# Mutating a minibinder against a STAS domain protein

A methionine sits at the heart of this site, on a target helix that also carries a proline, a valine and two arginines. The target is a STAS domain-containing protein from Paenibacillus, and the binder is an 86-residue minibinder. Every structure and outcome here is computed, and none rests on a binding measurement.

Target sequence: MGKFILKTDATKKVIDIELEGTFTEEDGLKSIQAYKEKIIGITPADYQLKIDCRKLNVTAPEVVPLLEGCFIMFKGDGFEKVNLTLENNPVLKMQLSRLGRKAGLENLEIISV

Starting binder: SKKDATTLTAKEKKLEGLDPKGEKELGKYAKKRIKEYKKIVKSGDKKKADAFKANLILELKYMAQDGPEDHKKTVAKFLKEVDKIN

Predicted structure:
Amino acid sequence: MGKFILKTDATKKVIDIELEGTFTEEDGLKSIQAYKEKIIGITPADYQLKIDCRKLNVTAPEVVPLLEGCFIMFKGDGFEKVNLTLENNPVLKMQLSRLGRKAGLENLEIISV
Amino acid sequence: SKKDATTLTAKEKKLEGLDPKGEKELGKYAKKRIKEYKKIVKSGDKKKADAFKANLILELKYMAQDGPEDHKKTVAKFLKEVDKIN
């Protein structure tokens, strides 16, 4: 089961997302709705988006289109910067890097810890 | 230590299955991960073993998804191996 936590800091202009586990399509859709509700009244172009993927598992093929849609949404929202943090996880890194490139998300940074 | 990982390394690009010579690197990665799975199974922590197995299956499938046929055959062999460990 996938877990999604979102916190905003209006003073620092940061949105922090933490992801954990294996997301079903249902988990992904719920997370997207929570995201959209949370950013109402925020101008994403003034914000950095930080996503902690250290506990995130590889996304199943049937859910990948939804994950790609998230990257397209982030590009459309126009964040100043998008940061992904992961541990030594070459397959997840490959998946996230490929989807970011496909979405044209040019301000993406991936940090491996 | 923290490292900028925005771009894929040469080894990681071989895992993507876009490099015809990447089958060897895929095999090395899979063998390493299966060895880790066996250790967790031996530890007796069933919850951790089940979670590790589920993710390992997804890793293997993803690595071969867009790859040439020999990568798909190699992954199929490793998937059978993983299934036998239970």
């Amino acid at each position: 089961m996938g877990k999604f936590i979102l916190k905003t800091d209006a003073t620092k202009k940061v949105i922090d997302i933490e992801l954990e586990g294996t997301f079903t399509e249902e988990d992904g859709l719920k997370s997207i709705q929570a995201y959209k509700e949370k950013i109402i009244g925020i101008t994403p172009a003034d914000y950095q988006l930080k996503i902690d993927c250290r506990k995130l598992n590889v996304t199943a093929p049937e859910v990948v289109p939804l994950l790609e849609g998230c990257f397209i949404m982030f590009k459309g929202d126009g964040f100043e910067k998008v940061n992904l943090t992961l541990e030594n996880n070459p397959v997840l890194k490959m998946q996230l890097s490929r989807l970011g490139r496909k979405a044209g998300l040019e301000n993406l940074e991936i940090i491996s810890v | 230590s923290k490292k900028d990982a925005t771009t894929l390394t040469a080894k990681e690009k071989k895992l993507e299955g876009l490099d015809p010579k990447g089958e060897k690197e895929l095999g090395k990665y899979a063998k390493k991960r299966i060895k880790e799975y066996k250790k967790i199974v031996k530890s007796g922590d069933k919850k951790k073993a089940d979670a590790f197995k589920a993710n390992l299956i997804l890793e293997l499938k993803y690595m071969a998804q867009d790859g040439p046929e020999d990568h798909k055959k190699t992954v199929a062999k490793f998937l059978k191996e993983v299934d036998k460990i239970n």

Each candidate carries mutations to the parent sequence, meaning the best binder so far.

## Isoleucine in place of Leu58, lysine in place of Glu59

In the binder's fourth helix, Leu58 rests against target Val58 and Ala60, and Glu59 against target Val58 and Val91. What follows from reshaping one and reversing the other's charge?

Prediction: This candidate is expected to be a much weaker binder, with no reliable placement on the target. Either mutation could be responsible.

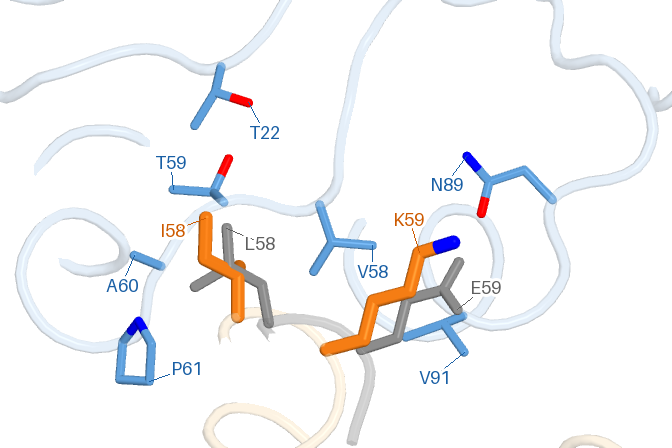
Isoleucine in place of Leu58 and lysine in place of Glu59 near target Val58, Ala60 and Val91, with old side chains gray, new ones orange and target residues blue. These views use one predicted model apiece and draw its polar contacts as dashes; only those that persist from model to model count as bonds in the text.

## Phenylalanine in place of Asp66

Asp66, in a binder loop, forms a salt bridge with target Arg98. How does an uncharged ring compare?

Prediction: Predicted affinity increases greatly, and this becomes the parent sequence. Phe66 lies against Arg98 and the binder shifts. Its Glu12 moves from target Lys93 to Arg101, its Leu15 and Glu16 reach target Ser97, and its Leu8 leaves target Met94. Arginine's long stem and flat tip can accommodate nonpolar neighbors, which may explain the gain, though the shift could also contribute.

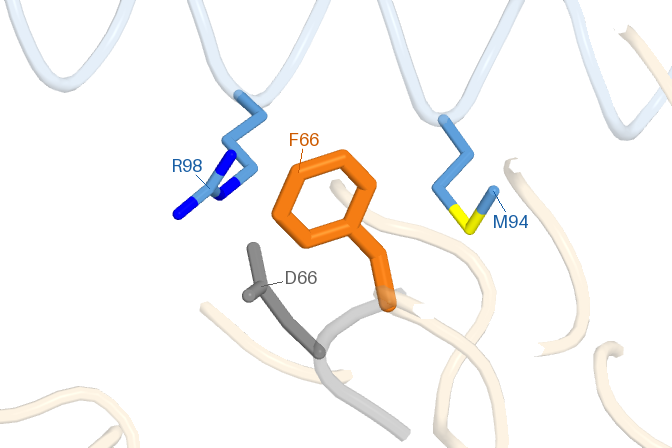
Phenylalanine in place of Asp66 near target Met94 and Arg98, with the old binder overlaid on the new pose.

## Glutamate in place of Leu15

Leu15, in the binder's second helix, makes a backbone hydrogen bond to target Ser97. Does an acidic side chain matter here?

Prediction: Predicted affinity is essentially unchanged, and the parent sequence stays. The hydrogen bond persists, presumably because it needs only the backbone.

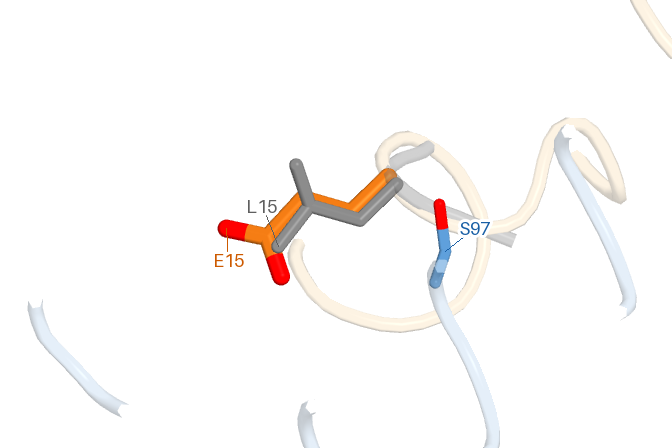
Glutamate in place of Leu15 beside target Ser97.

## Tryptophan in place of both Phe66 and Gly67

Binder Phe66 leans on target Arg98, while its loop neighbor Gly67 only grazes target Met94. What do two large rings do?

Prediction: The candidate underperforms in silico and is set aside. Trp66 contacts target Met94, Gln95 and Arg98, but Trp67 finds no lasting partner. The loop may miss glycine's flexibility or be crowded, although the two mutations cannot be separated.

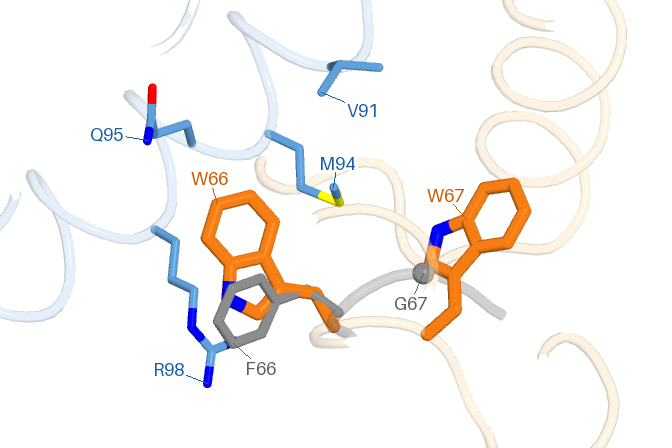
Tryptophan in place of Phe66 and Gly67 near target Met94, Gln95 and Arg98.

## Phenylalanine in place of Leu8

Leu8, in a binder loop, now touches target Arg101. How does an aromatic side chain fare there?

Prediction: This is a poorer predicted binder, so Leu8 stays. Phe8 only brushes target Arg98 and Arg101, suggesting that the rigid ring fits less closely than leucine.

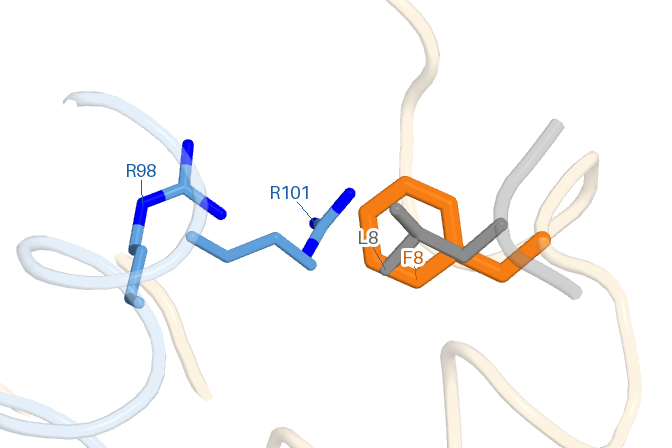
Phenylalanine in place of Leu8 near target Arg98 and Arg101.

## Leucine in place of Phe66

The ring of binder Phe66 lies against target Arg98. What happens with a smaller, aliphatic side chain?

Prediction: The two are about level in silico, and Phe66 is retained. Leu66 touches target Met94 and Arg98, and its backbone hydrogen-bonds to the latter. Binder Leu26 also reaches Met94, and binder Tyr62 hydrogen-bonds to target Gln95. Nonpolar character seems to matter more here than aromaticity.

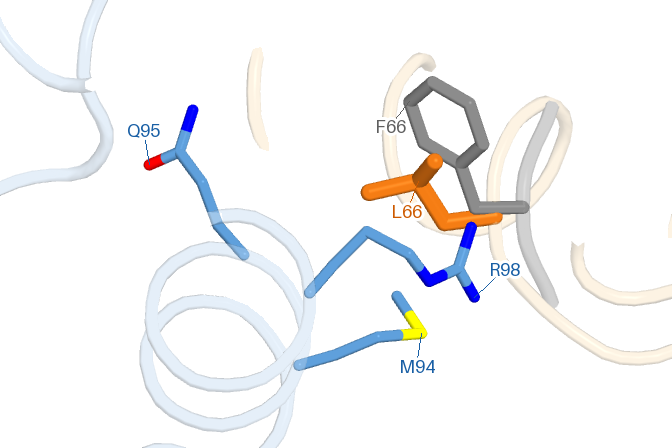
Leucine in place of Phe66 near target Met94, Gln95 and Arg98.

## Phenylalanine in place of Tyr29, arginine in place of Tyr62

Tyr29, in the binder's third helix, hydrogen-bonds to target Asn89 and covers Pro90 and Val91. Tyr62, in the fourth, meets target Val91, Met94 and Gln95. What comes of changing both?

Prediction: Predicted affinity decreases sharply, and no dependable complex emerges. Phenylalanine lacks the hydrogen-bonding hydroxyl, and arginine brings charge to a largely nonpolar patch, so either could be costly. Both tyrosines stay.

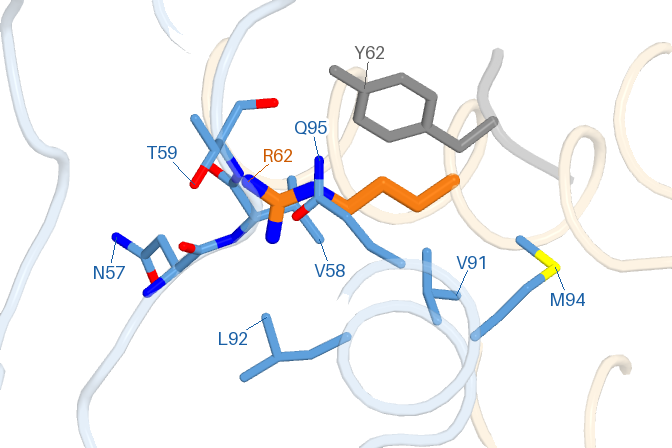
Arginine in place of Tyr62, overlaid on the earlier pose near target Val91, Met94 and Gln95.

## Leucine in place of Glu16

Glu16, in the binder's second helix, touches target Ser97 and Arg98 and forms a salt bridge with Arg101. How does a nonpolar residue compare?

Prediction: It gives a far poorer predicted binder with no trustworthy pose, and is dropped. The target's arginines probably need a negative partner at this position.

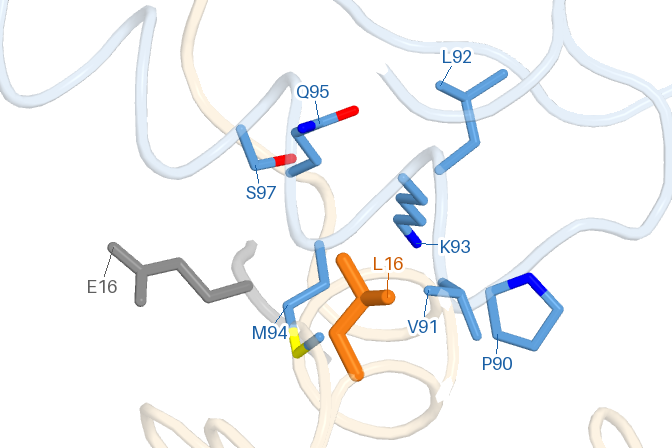
Leucine in place of Glu16, overlaid on the earlier pose with target Lys93, Met94 and Ser97.

## Leucine in place of both Glu16 and Phe66

Binder Glu16 pairs with target Arg101, and both it and binder Phe66 touch target Arg98. What do these leucines do together?

Prediction: The pair underperforms heavily in silico, leaving the binding mode uncertain and the parent sequence unchanged. The single mutations point to the loss of Glu16 as the likely cause.

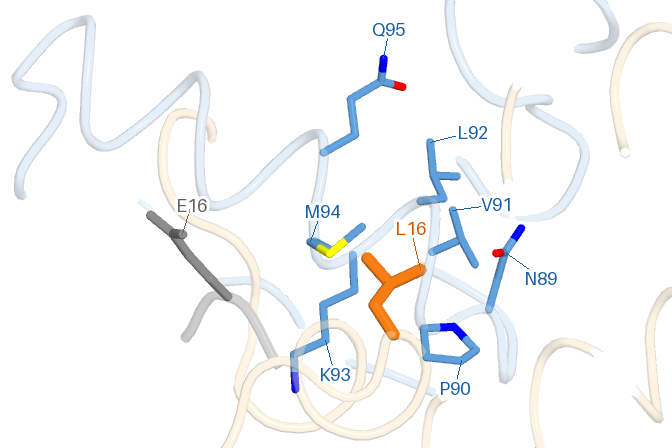
Leucine in place of Glu16 in the double mutant, overlaid on the earlier pose with target Pro90, Lys93 and Met94.

## Tyrosine in place of Glu59

Binder Glu59 sits against two nonpolar target residues, Val58 and Val91. Does a ring suit them?

Prediction: The candidate is expected to be a much weaker binder and is discarded. It has no credible pose to inspect, but tyrosine may be too bulky for the space.

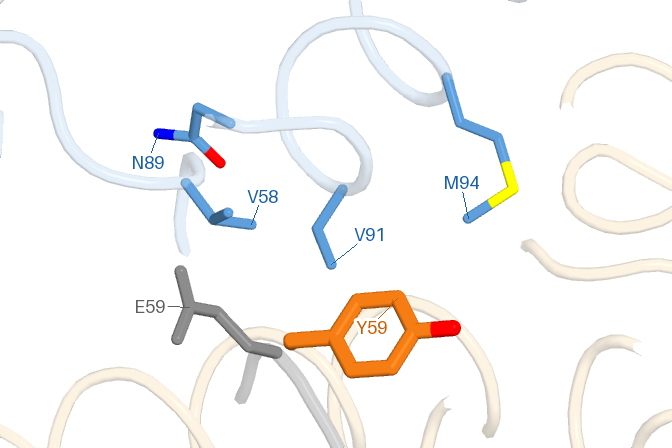
Tyrosine in place of Glu59 near target Val58, Asn89 and Val91.

## Valine in place of Glu59

What if a small hydrophobic residue takes the spot where binder Glu59 meets target Val58 and Val91?

Prediction: Predicted affinity decreases steeply, again without a reliable complex, so Glu59 stays. Excess bulk cannot explain this result. Glutamate's particular reach or charge may be needed.

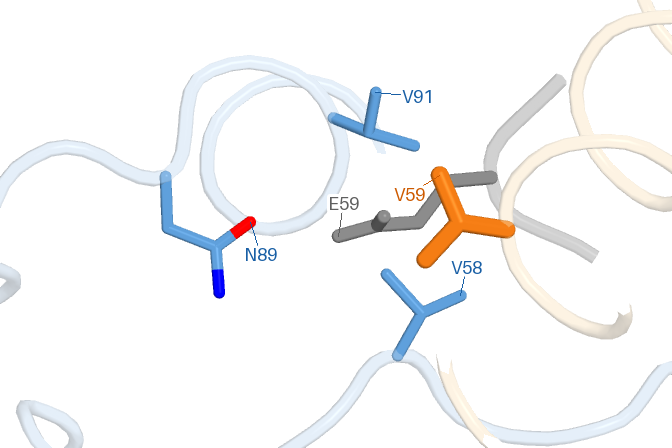
Valine in place of Glu59 near target Val58, Asn89 and Val91.

## Glutamate in place of Leu15, leucine in place of Glu23

Binder Leu15 bonds to target Ser97 through its backbone, while Glu23, in the binder's third helix, has no consistent target contact. What is the effect of mutating both?

Prediction: The candidate outperforms in silico and becomes the parent sequence. Glu15 keeps the backbone bond, Leu23 has no regular target partner, and binder Glu16 gains a salt bridge with target Arg98. Glu15 alone made little difference, which implicates Leu23 or the combination, but their own contacts do not explain the gain.

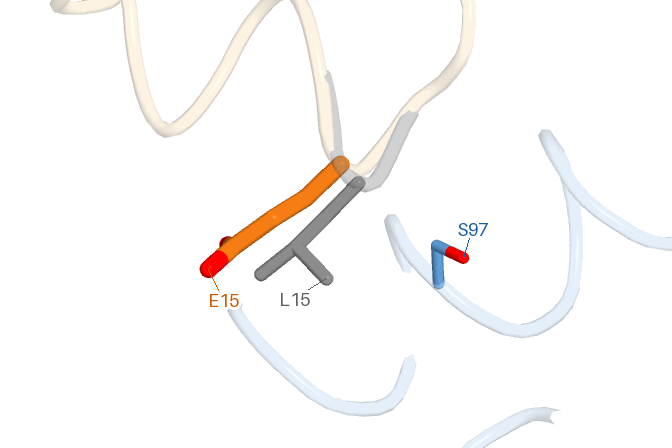
Glutamate in place of Leu15 in the double mutant, beside target Ser97.

## Arginine in place of Glu59

Binder Glu59 still lies against target Val58 and Val91. Can another long, charged side chain do the same job?

Prediction: This is a much poorer predicted binder that cannot be placed with confidence, and it is not kept. Length alone seems insufficient. The negative charge may matter, although glutamate's contacts show no salt bridge to explain why.

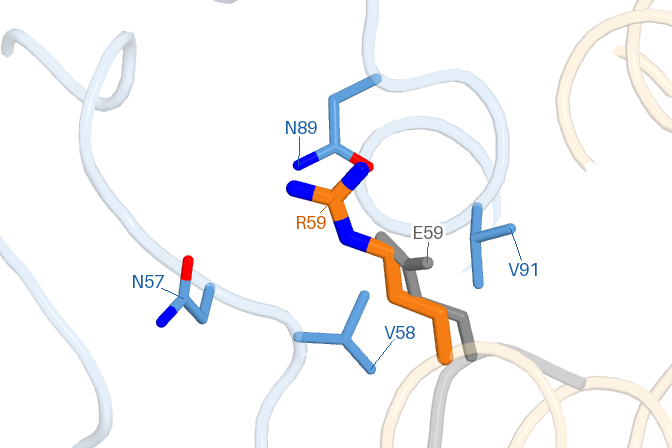
Arginine in place of Glu59 near target Asn57, Val58, Asn89 and Val91.

## Arginine in place of Leu58

Binder Leu58 now touches target Ala60. How is a positive charge received there?

Prediction: Predicted affinity holds roughly steady, and Leu58 remains. Arg58 lies along target Val58 and Ala60, where its carbon stem probably stands in for leucine.

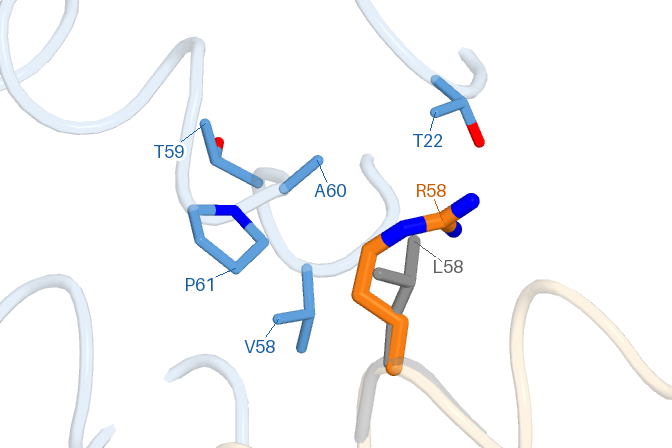
Arginine in place of Leu58 near target Val58 and Ala60.

## Aspartate in place of Glu16

Binder Glu16 touches target Ser97 and forms salt bridges with Arg98 and Arg101. What does shortening it by one carbon do?

Prediction: The candidate is expected to be a stronger binder and becomes the parent sequence. Asp16 keeps the salt bridges and hydrogen-bonds to Ser97, while binder Glu12 and Glu15 now pair with target Arg101. The shorter acid may let its neighbors approach that arginine more closely.

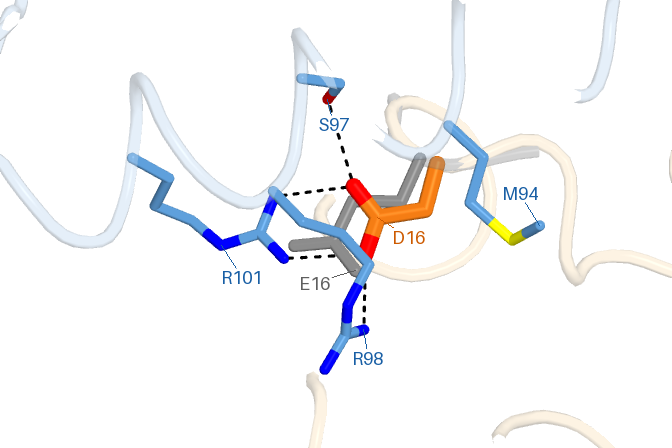
Aspartate in place of Glu16 near target Ser97, Arg98 and Arg101.

## Proline in place of Leu26, arginine in place of Leu58

Leu26, in the binder's third helix, nestles against target Pro90, Val91 and Met94, and binder Leu58 touches target Ala60. How does this pair of mutations fare?

Prediction: Predicted affinity decreases greatly, no convincing pose is found, and the parent sequence stands. Arg58 was tolerated in the previous parent, so proline is the likelier cause. It could both distort the helix and remove leucine's nonpolar contacts.

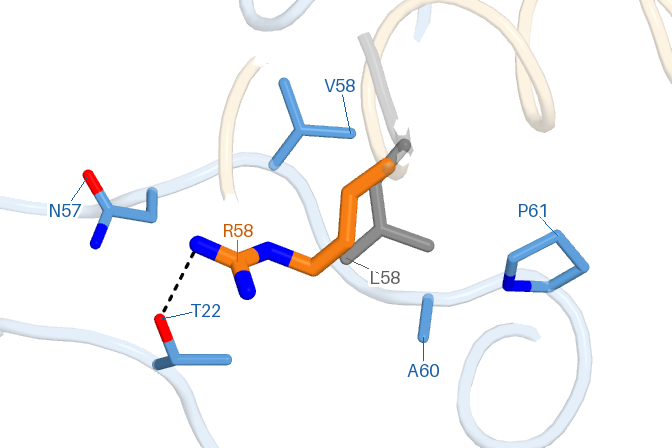
Arginine in place of Leu58 in the double mutant, near target Val58, Ala60 and Pro61.

## What this target wants from a binder

The best design has glutamate in place of Leu15, aspartate in place of Glu16, leucine in place of Glu23 and phenylalanine in place of Asp66. It is a far better predicted binder than the start, and its interface is modelled with confidence.

Final binder: SKKDATTLTAKEKKEDGLDPKGLKELGKYAKKRIKEYKKIVKSGDKKKADAFKANLILELKYMAQFGPEDHKKTVAKFLKEVDKIN

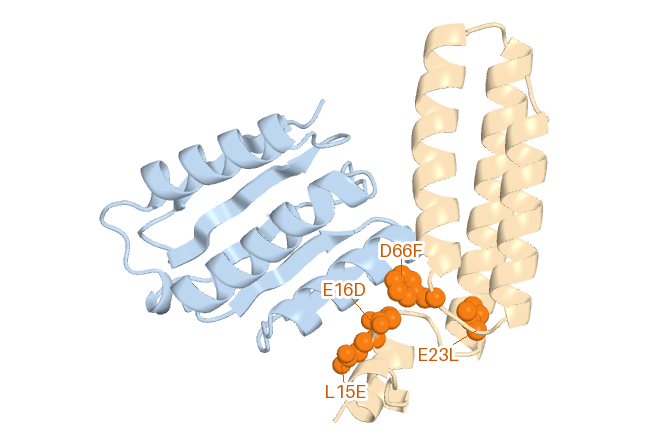
The whole final complex, with the target pale blue, the binder pale orange and side chains that differ from the start as orange spheres.

The predictions favor nonpolar cover over target Pro90, Val91 and Met94, supplied by binder Leu18, Leu26, Tyr29 and Tyr62. At binder position 66, phenylalanine or leucine extends that cover to target Arg98.

They also favor acids facing target Arg98 and Arg101, above all at binder position 16, where aspartate is preferred to glutamate, with binder Glu12 and Glu15 alongside. Near target Val58, binder position 59 does best with glutamate among the residues tried, whereas position 58 accepts leucine or arginine.

In the binder, the predictions argue against leucine at position 16, phenylalanine at position 8 and replacing Glu59. Proline at position 26, tryptophans at 66 and 67, and the joint replacement of Tyr29 and Tyr62 also look unfavorable, though that evidence comes only from paired mutations.